Scientist: The target is a globin domain-containing protein from Unionidae, the freshwater mussels, and the binder is a 65-residue miniprotein.

Target sequence: MGCTGSKSVVISPGKQLYLYLSDEETKLVQESWEVLNDDLEEVGFLVFQRLLCMHEEVKKLFHIFLTQESSGEYVIDEGKLRTHARIVMEALGAAVECLDDSDQLTFILISAGQRHANYDVQSNMVQYMWPAVEGALADKLGDGLTNELKRVWGHVFDYIASKFAEGILASKKDTINTR

Starting binder: SAEERYEEYVEEFEELVEMKREAARKIKSSSSEEEKKIYKALYRRVAEQILSHVEDMFVIAYADQ

A model of the two together, with the target as the first chain:
């Protein structure tokens, strides 16, 4: 099903970033999410520990949570990390729960990205989340984390990250105004 | 201060999370498809509010610019 030449730009590869899930694929993701959702604070804590381990540079973005150890290294307060991680995981859950209305989800994600551009938030942080969440899914689901489920979740994260980044980039093309 | 704004954000966010969870309980406990539709709509709207609020969390966590 290729693009037609007369209108291909409008229906264009830009919509390749627009995730199309079957009802079955949406159900798979939402059902596996409920497994994480039963223990979301602890799952979130482990997700963020994995994220910070994989991308140590992210620690500096959390300065209000930092405690400096005797080594001179900064570490994040575990209590504050647990609270923050649960919040981010609830936001991820909200996105998962909106997958059946992808037009509205797209609008919300682009809008969120636009607002983040004013605060020098790096779009790559969103992209770092998938490997950390995949680890949590593997821990909770074991063999239930099939290749199909990984593929569908990967598409969901690519979509979320793409639309959030799209919002950031759109805001940067516009001159940043005082608010 | 950034810490004060973050604490206010956490409180607002927790209220949204509780609203979402209460709506979920109502969906499960409802015997009426009409009532379920009402609470499913509320659940979705609160989920969208939660997602919109995540922006402020990142901003506050990175604060002082």

Where do they meet?

Colleague: The binder's two helices lie across a mostly helical site, with nonpolar target residues such as Ile87, Ala91 and Ile108 alongside charged ones such as Glu90, Glu97 and Arg115. All structures and binding outcomes here are computed, not measured.

Scientist: I'll name each swap by the binder's residue and its contacts by the target's. Take valine in place of Ala47, which rests on Ala94, and glutamine in place of Ala61, which grazes Leu61, His63 and Ile64. Is this variant a weaker or stronger partner?

Colleague: Neither, by prediction, so the start remains the incumbent. Valine adds Ile108, and glutamine hydrogen-bonds to the backbone of Leu61 and His63. But the binder shifts and its first helix loses contacts, perhaps cancelling the gains.

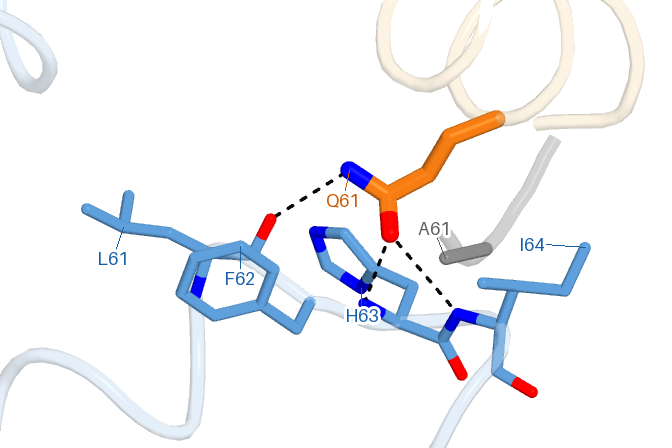
Glutamine in place of Ala61 near target Leu61, His63 and Ile64, with the old binder laid onto the new pose, the old side chain gray, the new orange and target residues blue. The close-ups each come from a single predicted structure, whose polar contacts are dashed; the text counts only contacts that most of the models share.

Scientist: Lys20 forms salt bridges with Glu90 and Glu97. Is threonine there an upgrade?

Colleague: No, a predicted downgrade, with no reliable placement on the target. Threonine is short and suits helices poorly, either of which might matter.

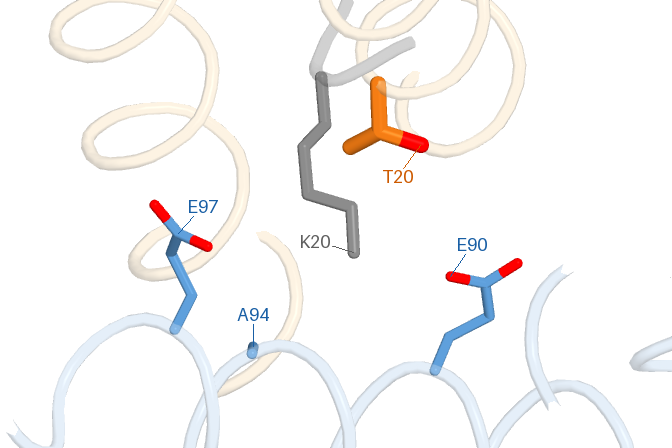
Threonine in place of Lys20, with target Glu90, Ala94 and Glu97.

Scientist: Is tyrosine in place of Lys20 beneficial, together with alanine in place of Phe58, which touches Met125?

Colleague: The pair is computed to be inconsequential. Tyrosine only brushes Gly93, Ala94 and Glu97, and alanine skims His116. Neither the lysine's charge nor the phenylalanine's ring seems essential.

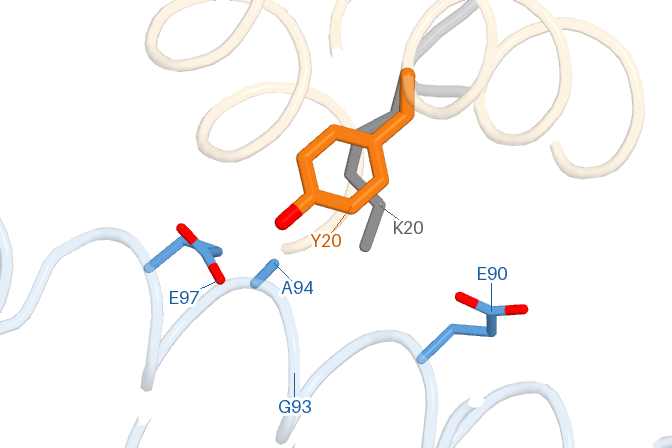
Tyrosine in place of Lys20, with target Glu90, Gly93, Ala94 and Glu97.

Scientist: Tyr43 lies against Glu97 and hydrogen-bonds to it. Which way does affinity move with leucine there?

Colleague: In the model, it stays put. Leucine keeps the packing without the hydrogen bond, suggesting that bond contributes little.

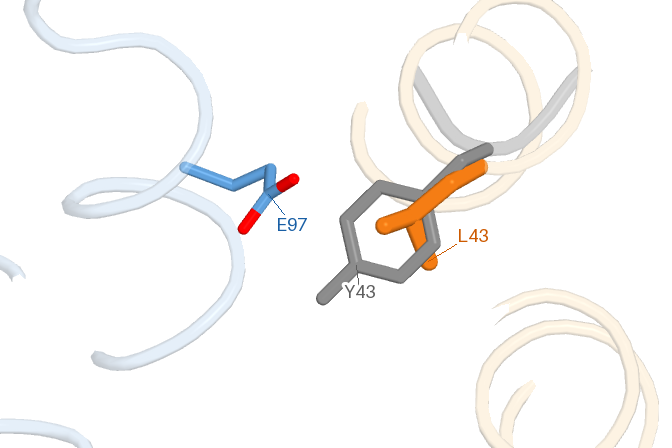
Leucine in place of Tyr43, with target Glu97.

Scientist: Leu51 nestles against Ala95, Ile108 and Leu109, and Tyr62 against Leu61. How does affinity change with lysine in place of Leu51 and isoleucine in place of Tyr62?

Colleague: The pair probably lowers it, and no dependable pose is predicted. Burying a charge in that greasy patch is a plausible cause, though the isoleucine may contribute.

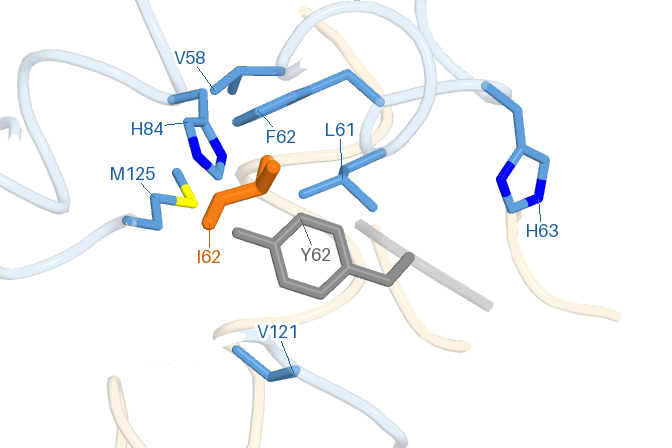
Isoleucine in place of Tyr62, laid onto the earlier pose near target Leu61, His84 and Met125.

Scientist: Does binding survive histidine in place of Lys20, the partner of Glu90 and Glu97?

Colleague: Yes, it is predicted to stay intact. Histidine trades both salt bridges for a hydrogen bond to Glu97. Like lysine and tyrosine, it reaches that residue, so length may matter more than charge.

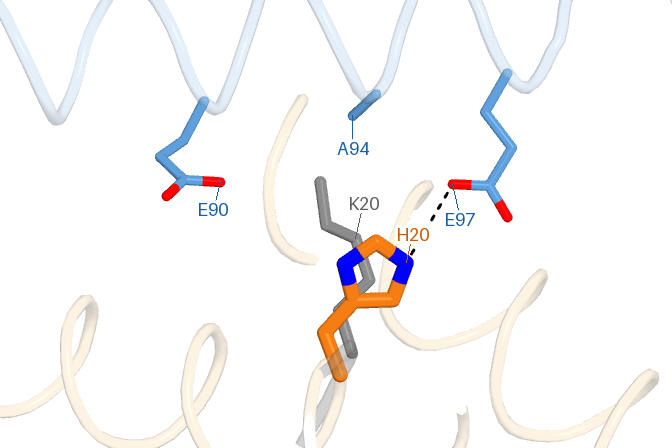
Histidine in place of Lys20, with target Glu90, Ala94 and Glu97.

Scientist: Now arginine in place of Leu51, on its nonpolar patch, and isoleucine in place of Val54, which touches Ala91. Weaker or stronger?

Colleague: Weaker, the prediction suggests, and the pose is uncertain. Both variants with a positive charge at binder position 51 suffer, which points to that charge, but neither isolates it.

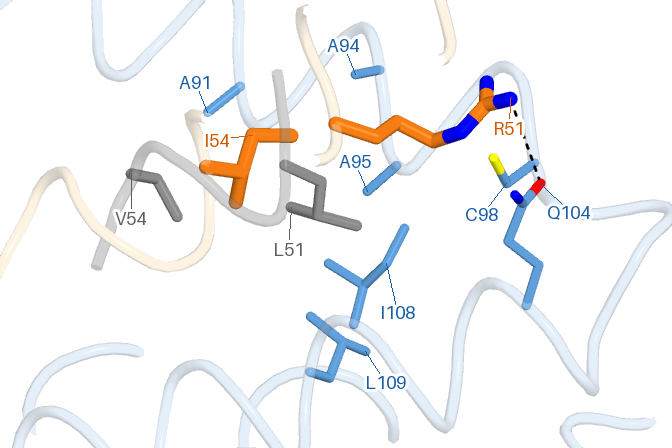
Arginine in place of Leu51 and isoleucine in place of Val54, with target Ala91, Ala95, Ile108 and Leu109.

Scientist: Arg21 pairs with Glu90 but sits near the like-charged Arg86, while Asp56 has no steady partner. Is lysine in place of Arg21, with glutamate in place of Asp56, an upgrade?

Colleague: No, a predicted sideways move. Glutamate gains a salt bridge to Arg115 while lysine hardly reaches Glu90, so one bridge may simply replace another.

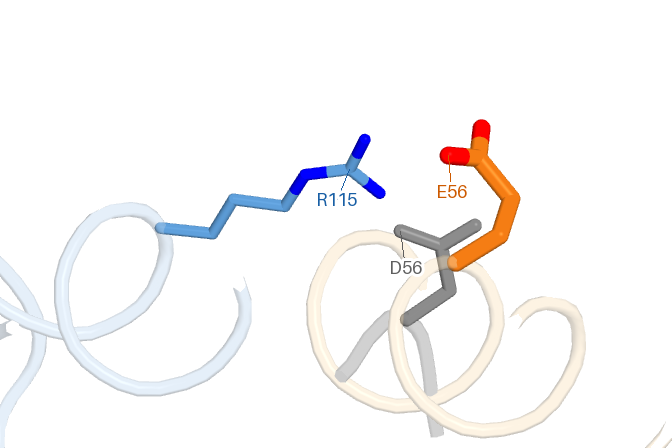
Glutamate in place of Asp56, with target Arg115.

Scientist: Glu55 touches Ala112 and His116 and forms a salt bridge with Arg115; Tyr62 leans on Leu61. Is glutamine in place of Glu55, with methionine in place of Tyr62, beneficial?

Colleague: It is inconsequential in the model. Glutamine meets His116 and Phe164, and methionine adds Phe62, Val121 and Met125. The new packing may offset the lost salt bridge.

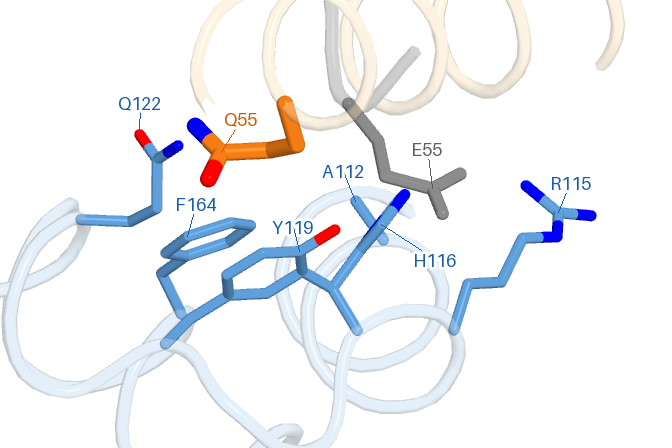
Glutamine in place of Glu55, with target Arg115, His116 and Phe164.

Scientist: Phe58 contacts Met125, and Val59 contacts Tyr119. Where does affinity go with asparagine in place of Phe58 and glutamate in place of Val59?

Colleague: Upward, by prediction, making this the incumbent. Asparagine rests on His116, while glutamate keeps Tyr119 and pairs with Arg115. The binder's Tyr62 also gains a hydrogen bond to His84. Better polar matching may explain it, though neither swap can take sole credit.

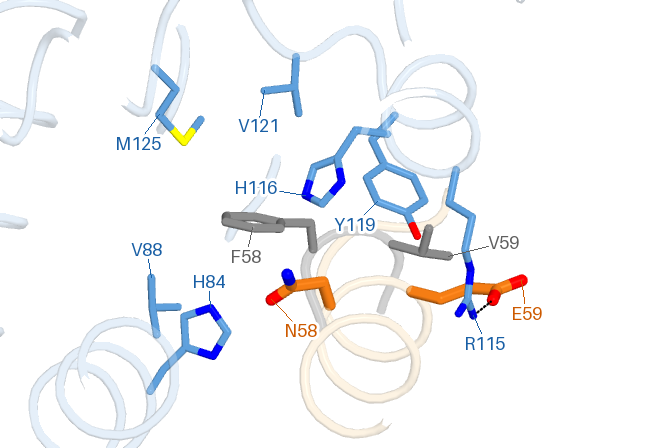
Asparagine in place of Phe58 and glutamate in place of Val59, with target Arg115, His116, Tyr119 and Met125.

Scientist: Glu55 now touches Ala112 and Arg115 and hydrogen-bonds to His116. How does phenylalanine there change affinity?

Colleague: It probably raises it, and this variant becomes the incumbent. The modelled ring settles against Leu109, Ala112 and Phe164, and a backbone hydrogen bond forms with Gln122. It likely fills a hydrophobic recess that suits glutamate poorly.

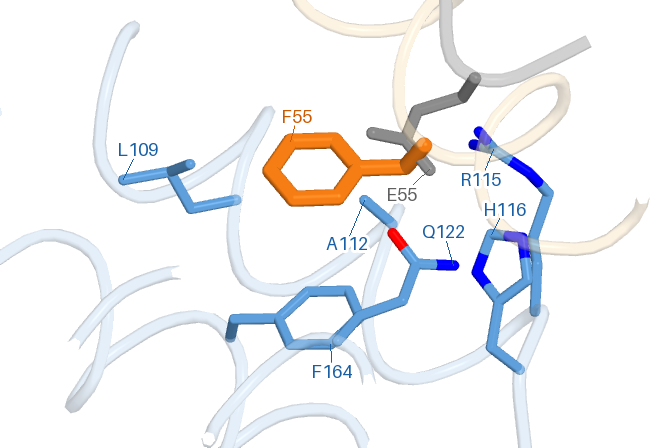
Phenylalanine in place of Glu55, with target Leu109, Ala112, Gln122 and Phe164.

Scientist: Glu48 lies against Gln104 and Ile108. Does binding survive phenylalanine there?

Colleague: Yes, it is expected to remain intact, without improving, so glutamate stays. The ring adds Cys98, Asp101 and Leu105; the contacts don't explain why that brings no gain.

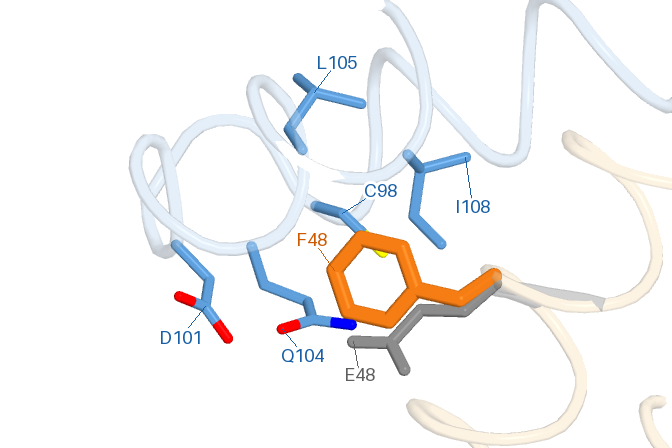
Phenylalanine in place of Glu48, with target Cys98, Asp101, Gln104, Leu105 and Ile108.

Scientist: Ala47 rests on Ala94, and Asp56 now has a salt bridge with Arg115 and a hydrogen bond to His116. With proline in place of Ala47 and asparagine in place of Asp56, is the variant weaker or stronger?

Colleague: Far weaker, the model indicates. Proline touches Cys98 instead, and the binder's nearby Tyr43 and Arg44 lose contacts. Asparagine keeps His116 but loses the salt bridge. Proline may distort the helix, and the missing charge could compound that.

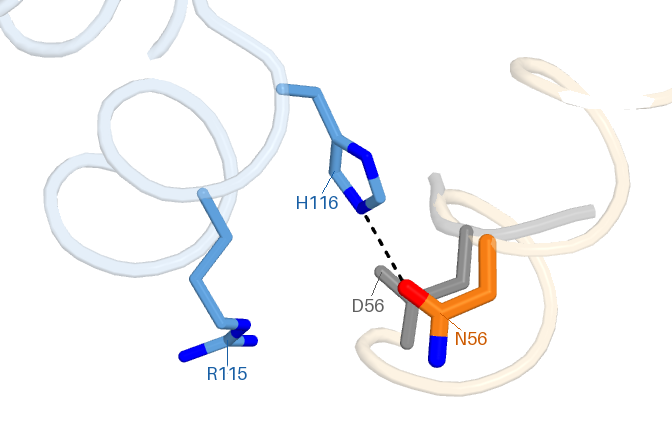
Asparagine in place of Asp56, with target Arg115 and His116.

Scientist: Tyr6 sits against Ile64, Phe65 and His84, hydrogen-bonding to the last, and Val10 touches Ile87. Is tryptophan in place of Tyr6, with methionine in place of Val10, an upgrade?

Colleague: No, a large predicted downgrade. Tryptophan gives up all three partners for Ile87, while methionine touches Thr83 and Ile87. The bulkier pair may not fit where tyrosine anchors the helix.

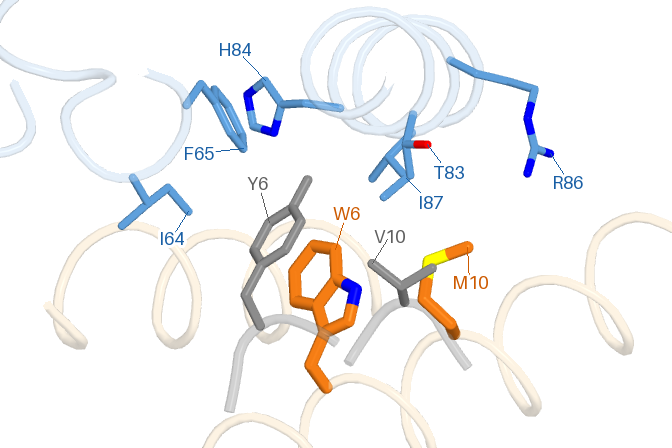
Tryptophan in place of Tyr6 and methionine in place of Val10, with target Ile64, Phe65, His84 and Ile87.

Scientist: Phe13 covers Ile87 and Glu90, and Val17 touches Glu90. Is glutamate in place of Phe13, with leucine in place of Val17, beneficial?

Colleague: Yes, it is predicted to be, and both swaps are kept. Glutamate retains Ile87, leucine retains Glu90, and the binder's Glu14 gains Ile87, though two salt bridges disappear elsewhere. The contacts offer no clear reason; leucine's greater helix preference might help.

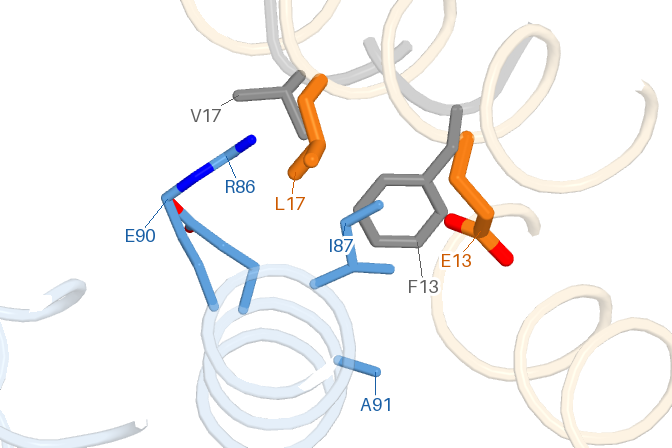
Glutamate in place of Phe13 and leucine in place of Val17, with target Arg86, Ile87 and Glu90.

Scientist: Which design is best overall?

Colleague: That one, carrying Glu13, Leu17, Phe55, Asn58 and Glu59. Its modelled interface is confident, and its predicted binding is far better than the start's.

Final binder: SAEERYEEYVEEEEELLEMKREAARKIKSSSSEEEKKIYKALYRRVAEQILSHVFDMNEIAYADQ

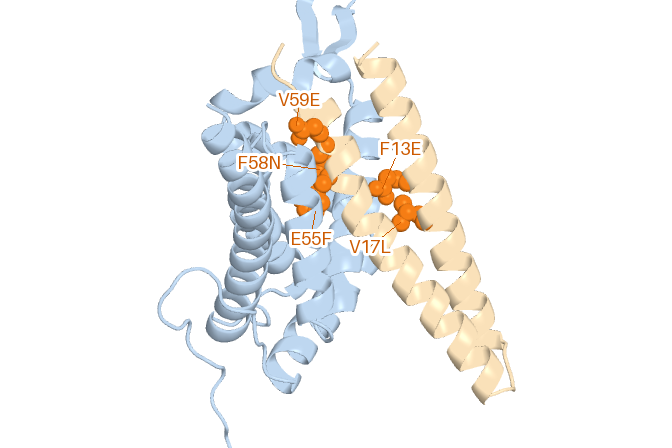
The final complex, with the target pale blue, the binder pale orange and side chains that differ from the start as orange spheres.

Scientist: So what does this target want?

Colleague: The predictions favor a nonpolar core on the binder's second helix: Ile50, Leu51 and Val54 over the target's Ala91, Ala95 and Ile108, and an aromatic ring at binder position 55 against Leu109 and Phe164. They favor the binder's Asp56 and Glu59 near the target's Arg115, His116 and Gln122, and its Tyr6 and Tyr62 hydrogen-bonding to His84. Binder positions 43 and 48 appear tolerant.

They disfavor threonine at binder position 20. Judging only from paired swaps, they also argue against positive charge at 51, proline at 47 with the charge at 56 removed, and extra bulk at 6 and 10.